# Substitutions in a minibinder against a bacterial host attachment protein

The surface this binder covers on its target, a bacterial host attachment protein, combines helices, strands and loops, including both ends of the chain. The binder is a 93-residue miniprotein that lays two helices across it. All structures and binding outcomes here come from computation, and none has been measured experimentally.

Target sequence: MVHHARLWIVIIDGEHVRFLMPQPHRRELHEISARTSPHAGVRSSALGTDRPGRSFESVGATRHAIEPKHDAHERAKAAFLRAVAEEINRAAAEGRFDHLVVVAPVDELPMLTEALSAQASARVVGRLGKDLVKVPIHALPDHLNEWL

Starting binder sequence: MSEEEKRRRREEVLEHFERRINLRTRDFKPQVKNFEEAISSIVSKFKSGKISLEEFEEKVAESVGLFADAIKLFKEDVLDEIEYAKEKLEEVE

Each mutant is made from the running best and compared with it. Substitutions are always in the binder.

## Histidine 16 to glutamate

Problem: Does changing histidine 16 to glutamate make the binder stick better?

Solution: Yes, predicted binding improves. His16, in the first helix, hydrogen bonds to the backbone of target His25, while Glu16 has no lasting partner. Elsewhere, binder Arg19 gains a hydrogen bond to the backbone of target Leu148, and binder Glu81 loses one to His25. This exchange does not clearly explain the gain. The mutant becomes the running best.

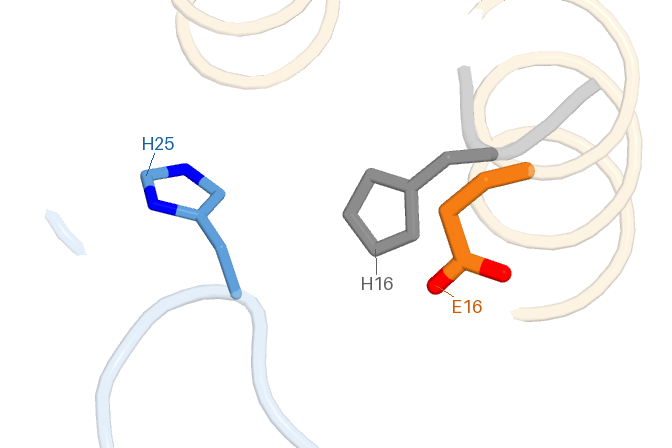
Histidine 16 to glutamate near target His25, with the old side chain gray, the new one orange and target residues blue. In every panel, a dashed line is a polar contact in that particular model; a bond that most other predictions lack is treated as absent in the text.

## Aspartate 27 to tyrosine, leucine 73 to isoleucine

Problem: What do aspartate 27 to tyrosine and leucine 73 to isoleucine do to binding?

Solution: They greatly strengthen predicted binding. In the first helix, Asp27 rests against target Val125. Tyr27 also reaches target His99 and Trp147, and hydrogen bonds to the Trp147 backbone. In the second helix, Ile73 keeps leucine's contact with target Asp98 but loses His99. A ring plausibly suits the greasy Val125 and Trp147 better than a carboxylate, though neither substitution is tested alone. Both carry forward.

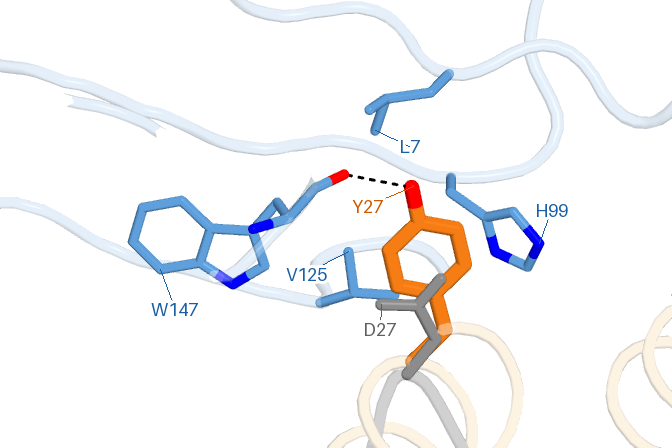
Aspartate 27 to tyrosine, with target Leu7, His99, Val125 and Trp147.

## Leucine 23 to alanine, glutamate 76 to lysine

Problem: Do leucine 23 to alanine and glutamate 76 to lysine cost us anything?

Solution: Yes, predicted binding falls sharply. Leu23, in the first helix, nestles against target Trp147 and Leu148, and alanine loses both. Glu76, in the second, only grazes the target's N-terminus. Lys76 lies along target His3, His4 and Ala5 and forms a salt bridge with Asp98, but nears the like-charged Arg6.

The binder shifts, and its Arg19 and Arg26 lose hydrogen bonds to the target's C-terminal backbone. Lost hydrophobic packing is a plausible cause, although lysine may contribute. Neither substitution is kept.

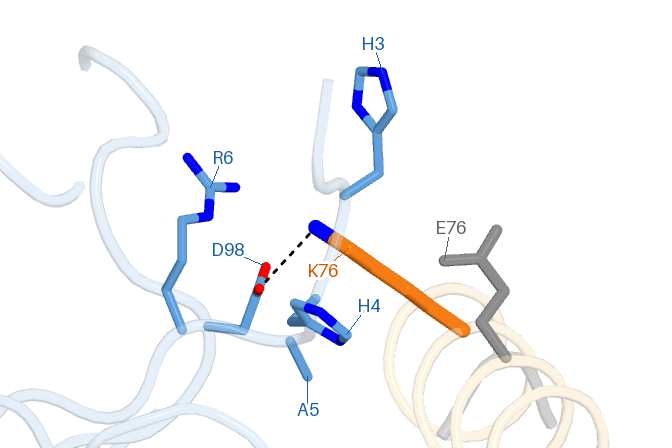
Glutamate 76 to lysine, with target His3, His4, Ala5, Arg6 and Asp98.

## Leucine 66 to asparagine

Problem: Is the binder improved by leucine 66 to asparagine?

Solution: It appears not; predicted binding hardly changes. Leu66, in the second helix, leans on the target helix at Ala118, Gln119 and Ala122. Asparagine still touches Ala122 and hydrogen bonds to the Ala118 backbone, perhaps offsetting the reduced packing. Leucine stays.

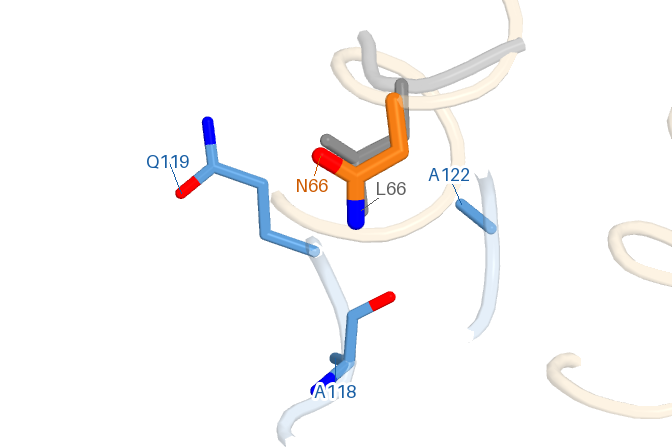
Leucine 66 to asparagine, with target Ala118, Gln119 and Ala122.

## Arginine 20 to isoleucine, asparagine 34 to serine

Problem: Compared with the running best, do arginine 20 to isoleucine and asparagine 34 to serine improve binding?

Solution: No, predicted binding declines steeply. Both sit in the first helix, where Arg20 lies against target His25 and Asn34 hydrogen bonds to the backbone of target Ser121, Ala122 and Val124. Neither replacement holds a steady contact. The binder moves, and its Pro30 and Gln31 come away from target Val125. Serine may be too short to replace the amide's bonds, but the two effects cannot be separated. Both are dropped.

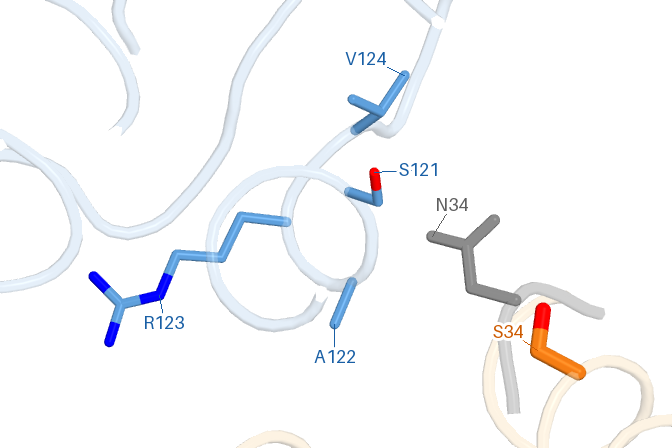
Asparagine 34 to serine, with target Ser121, Ala122, Arg123 and Val124.

## Glutamate 76 to asparagine

Problem: Briefly, how does glutamate 76 to asparagine affect binding?

Solution: It has no notable predicted effect. Glutamate brushes target Val2 and His3, and asparagine brushes only Val2, so there seems little to lose. Glutamate stays.

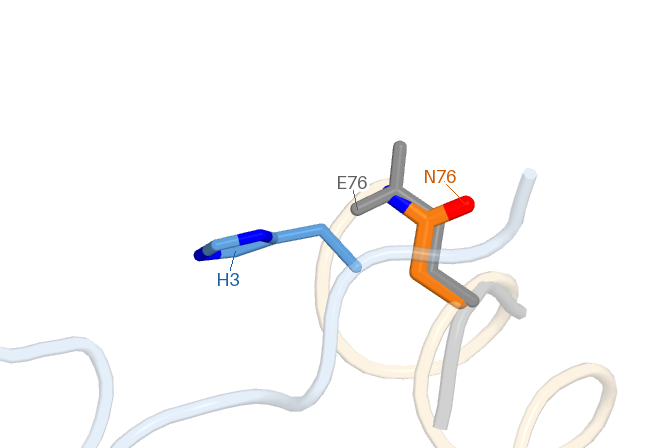
Glutamate 76 to asparagine, near target His3.

## Arginines 20 and 24 to threonine

Problem: Does changing arginines 20 and 24 to threonine make the binder stick better?

Solution: No, predicted binding stays roughly where it is. Thr20 only skims target His25, and Thr24, a turn along the helix, loses arginine's faint contact with target His4. Binder Asp77 gains a backbone hydrogen bond to target Ala5, while binder Asp80 loses its bond to His4. Arg20 looks replaceable, which casts more suspicion on serine 34 in the earlier pair. The running best stands.

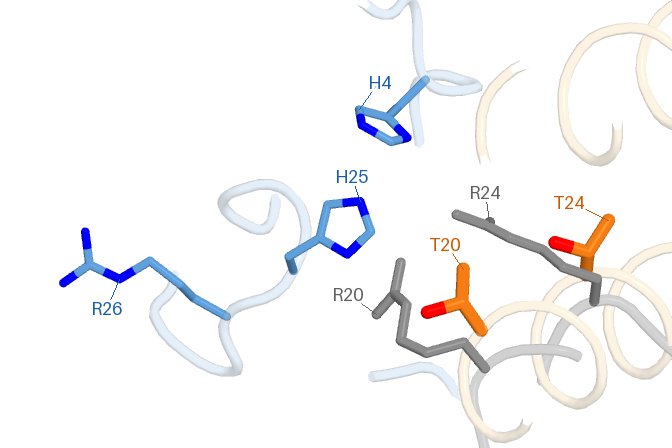
Arginines 20 and 24 to threonine, with target His4, His25 and Arg26.

## Arginine 19 to histidine

Problem: What does arginine 19 to histidine do to binding?

Solution: Nothing notable; predicted binding holds steady. Arg19 hydrogen bonds to the backbone of target Leu148 but sits near the like-charged target Arg27. Histidine gives up both the bond and the repulsion, which may cancel out. Arginine stays.

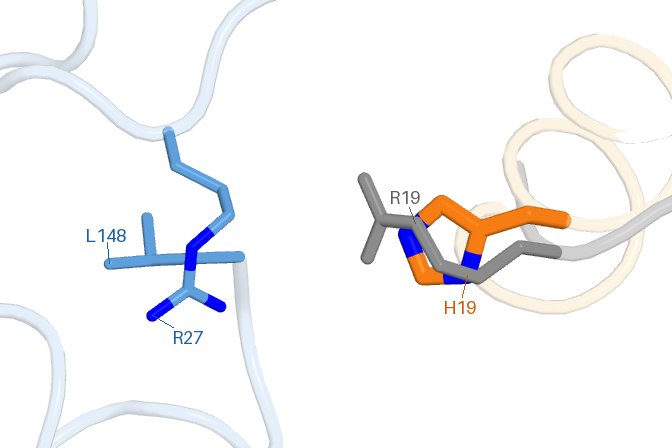
Arginine 19 to histidine, with target Arg27 and Leu148.

## Leucine 79 to valine

Problem: Does leucine 79 to valine cost us anything?

Solution: No, binding is predicted to hold. Either side chain at this second-helix position makes only glancing contact with target Val2, so shortening it probably sacrifices little. Leucine stays.

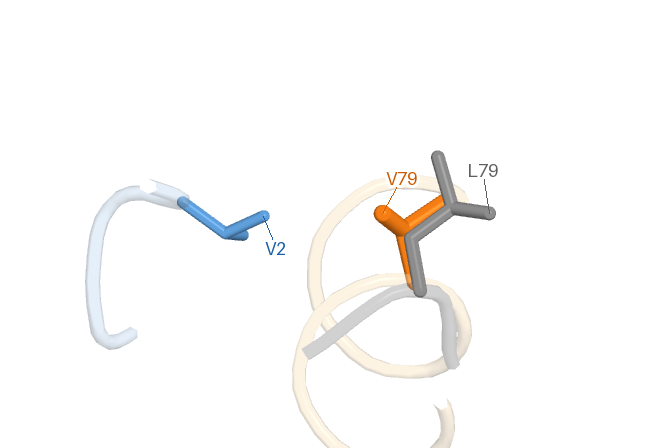
Leucine 79 to valine, near target Val2.

## Leucine 66 to serine

Problem: Is the binder improved by leucine 66 to serine?

Solution: It appears not; predicted binding worsens. Serine loses leucine's contacts with target Ala118, Gln119 and Ala122 and makes no steady ones of its own. Since asparagine is tolerated, the likely problem is reach rather than polarity. Leucine stays.

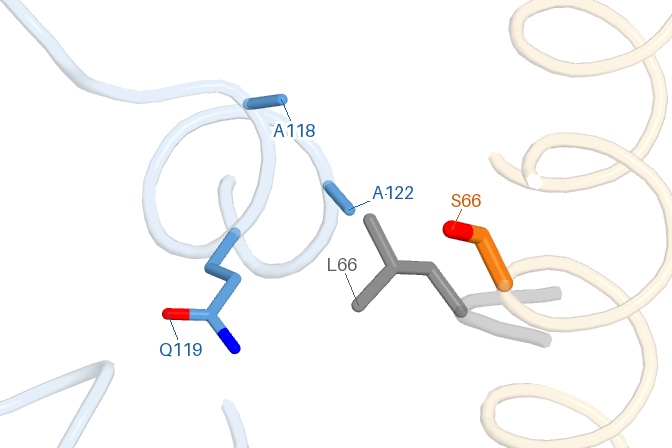
Leucine 66 to serine, with target Ala118, Gln119 and Ala122.

## Glutamate 76 to arginine, tyrosine 84 to leucine

Problem: Against the running best, do glutamate 76 to arginine and tyrosine 84 to leucine improve binding?

Solution: No, predicted binding is on a par. Where glutamate makes only light contact, Arg76 rests against target His3 and forms a salt bridge with Asp98. Further along the second helix, Leu84 meets target His25 as tyrosine does. Binder Asp80 trades its hydrogen bond to target His4 for contact with His3. A positive charge at 76 seems tolerable, pointing toward alanine 23 as the earlier liability. Neither substitution is kept.

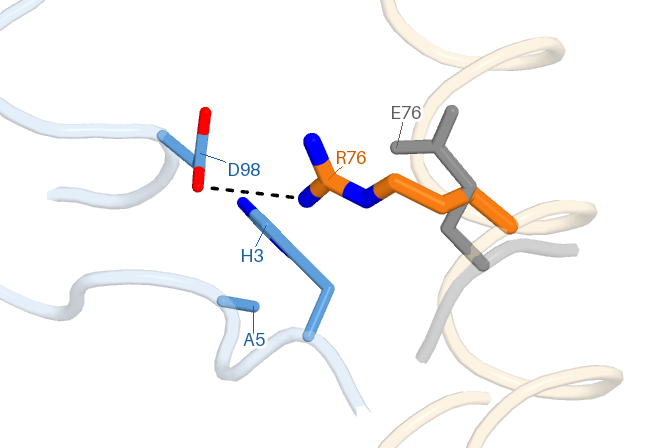
Glutamate 76 to arginine, with target His3, Ala5 and Asp98.

## Tyrosine 27 to leucine

Problem: In brief, what is the effect of tyrosine 27 to leucine?

Solution: Predicted binding is essentially unchanged. Leucine still fits against target Val125 and Trp147, but gives up His99 and the backbone hydrogen bond. Hydrophobic contact therefore seems to be the main requirement here. Tyrosine stays.

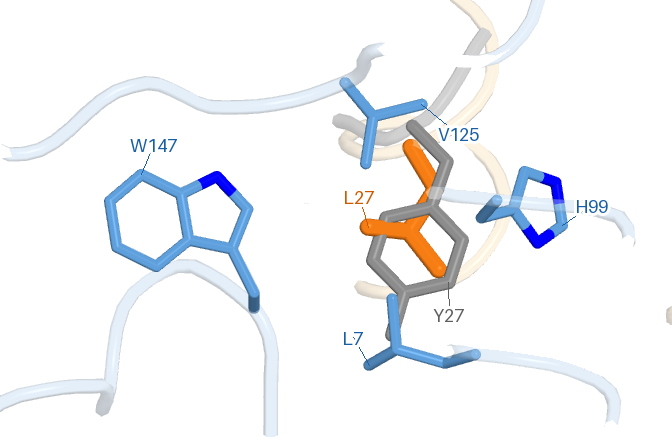
Tyrosine 27 to leucine, with target Leu7, His99, Val125 and Trp147.

## Arginine 20 to phenylalanine, glutamine 31 to glutamate

Problem: Do arginine 20 to phenylalanine and glutamine 31 to glutamate make the binder stick better?

Solution: No, predicted binding is much worse. Phe20 loses arginine's contact with target His25. Gln31, in the first helix, lies against target Val125, whereas Glu31 merely grazes Ala122. The binder shifts, its Asn34 loses bonds to target Ser121 and Ala122, and its Glu76 and Asp77 approach the like-charged target Asp98. A charge beside Val125 may be unwelcome, though a bulky hydrophobe at 20 could also be responsible. Both are dropped.

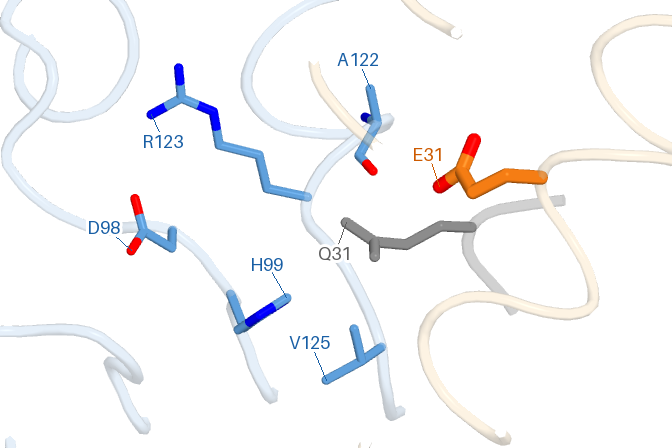
Glutamine 31 to glutamate, with target Asp98, His99, Ala122, Arg123 and Val125.

## Proline 30 to methionine, glutamate 81 to glutamine

Problem: What do proline 30 to methionine and glutamate 81 to glutamine do to binding?

Solution: They strengthen predicted binding. Met30 contacts target Val125, as proline does, and Gln81, like glutamate, only brushes target His25. Binder Gln31 gains a hydrogen bond to the backbone of target Ala122. Removing a proline may let the first helix settle more comfortably, but neither substitution is tested alone. Both join the running best.

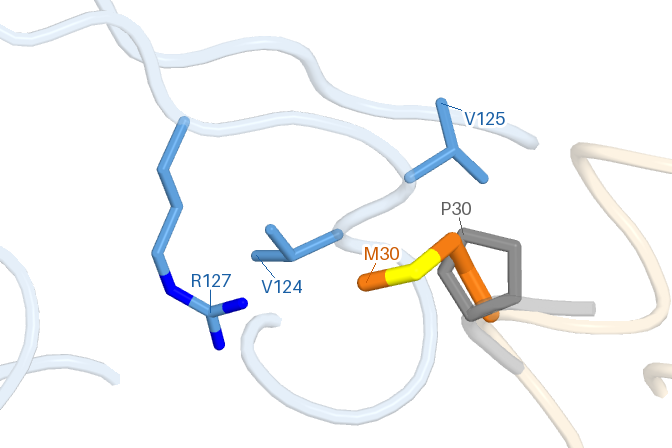
Proline 30 to methionine, with target Val124, Val125 and Arg127.

## Tyrosine 27 to phenylalanine, leucine 79 to tryptophan

Problem: Do tyrosine 27 to phenylalanine and leucine 79 to tryptophan cost us anything?

Solution: No, predicted binding holds. Phe27 keeps the ring's contacts with target His99, Val125 and Trp147, without the hydrogen bond, again suggesting that the hydroxyl is dispensable. Trp79 meets target Val2, as leucine does in the running best, and binder Arg20 slips off target His25. Neither substitution is kept.

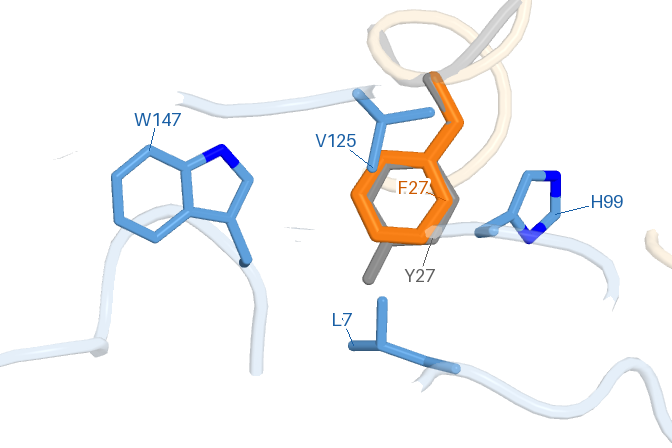
Tyrosine 27 to phenylalanine, with target Leu7, His99, Val125 and Trp147.

## What this target wants

The best design overall carries histidine 16 to glutamate, aspartate 27 to tyrosine, proline 30 to methionine, leucine 73 to isoleucine and glutamate 81 to glutamine. It is predicted to bind far better than the start, with a confidently modelled interface.

Final binder sequence: MSEEEKRRRREEVLEEFERRINLRTRYFKMQVKNFEEAISSIVSKFKSGKISLEEFEEKVAESVGLFADAIKIFKEDVLDQIEYAKEKLEEVE

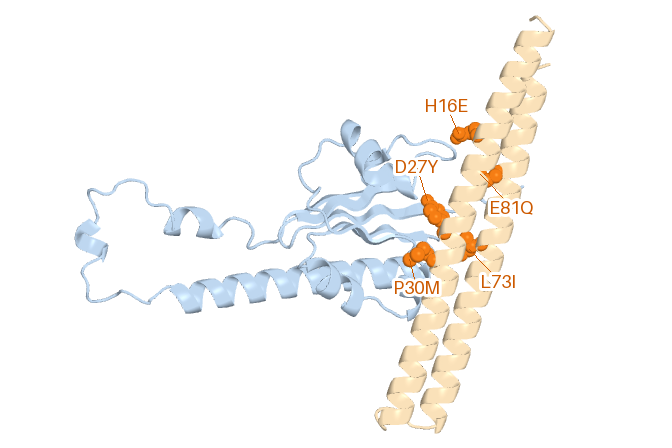
The whole final complex, with the target pale blue, the binder pale orange and side chains that differ from the start as orange spheres.

The predictions favor a hydrophobic face on the binder's first helix: Leu23 against target Trp147 and Leu148, tyrosine, phenylalanine or leucine at 27 against Val125 and Trp147, and Met30 against Val125. Beside these, they favor neutral amides at 31 and 34, hydrogen bonding to the backbone around target Ala122.

On the second helix, position 66 seems to need enough length to reach target Ala118 and Ala122, as leucine and asparagine have. Ile73 covers target Asp98 and His99, and Asp80, never varied, hydrogen bonds to target His4 and His25. Binder positions 19, 24, 76, 79 and 84 appear more forgiving, and a salt bridge from 76 brings no evident gain.

The predictions argue against serine at 66. They also caution against alanine at 23, serine at 34, glutamate at 31 and large hydrophobes at 20, although each of these appears only in a paired substitution.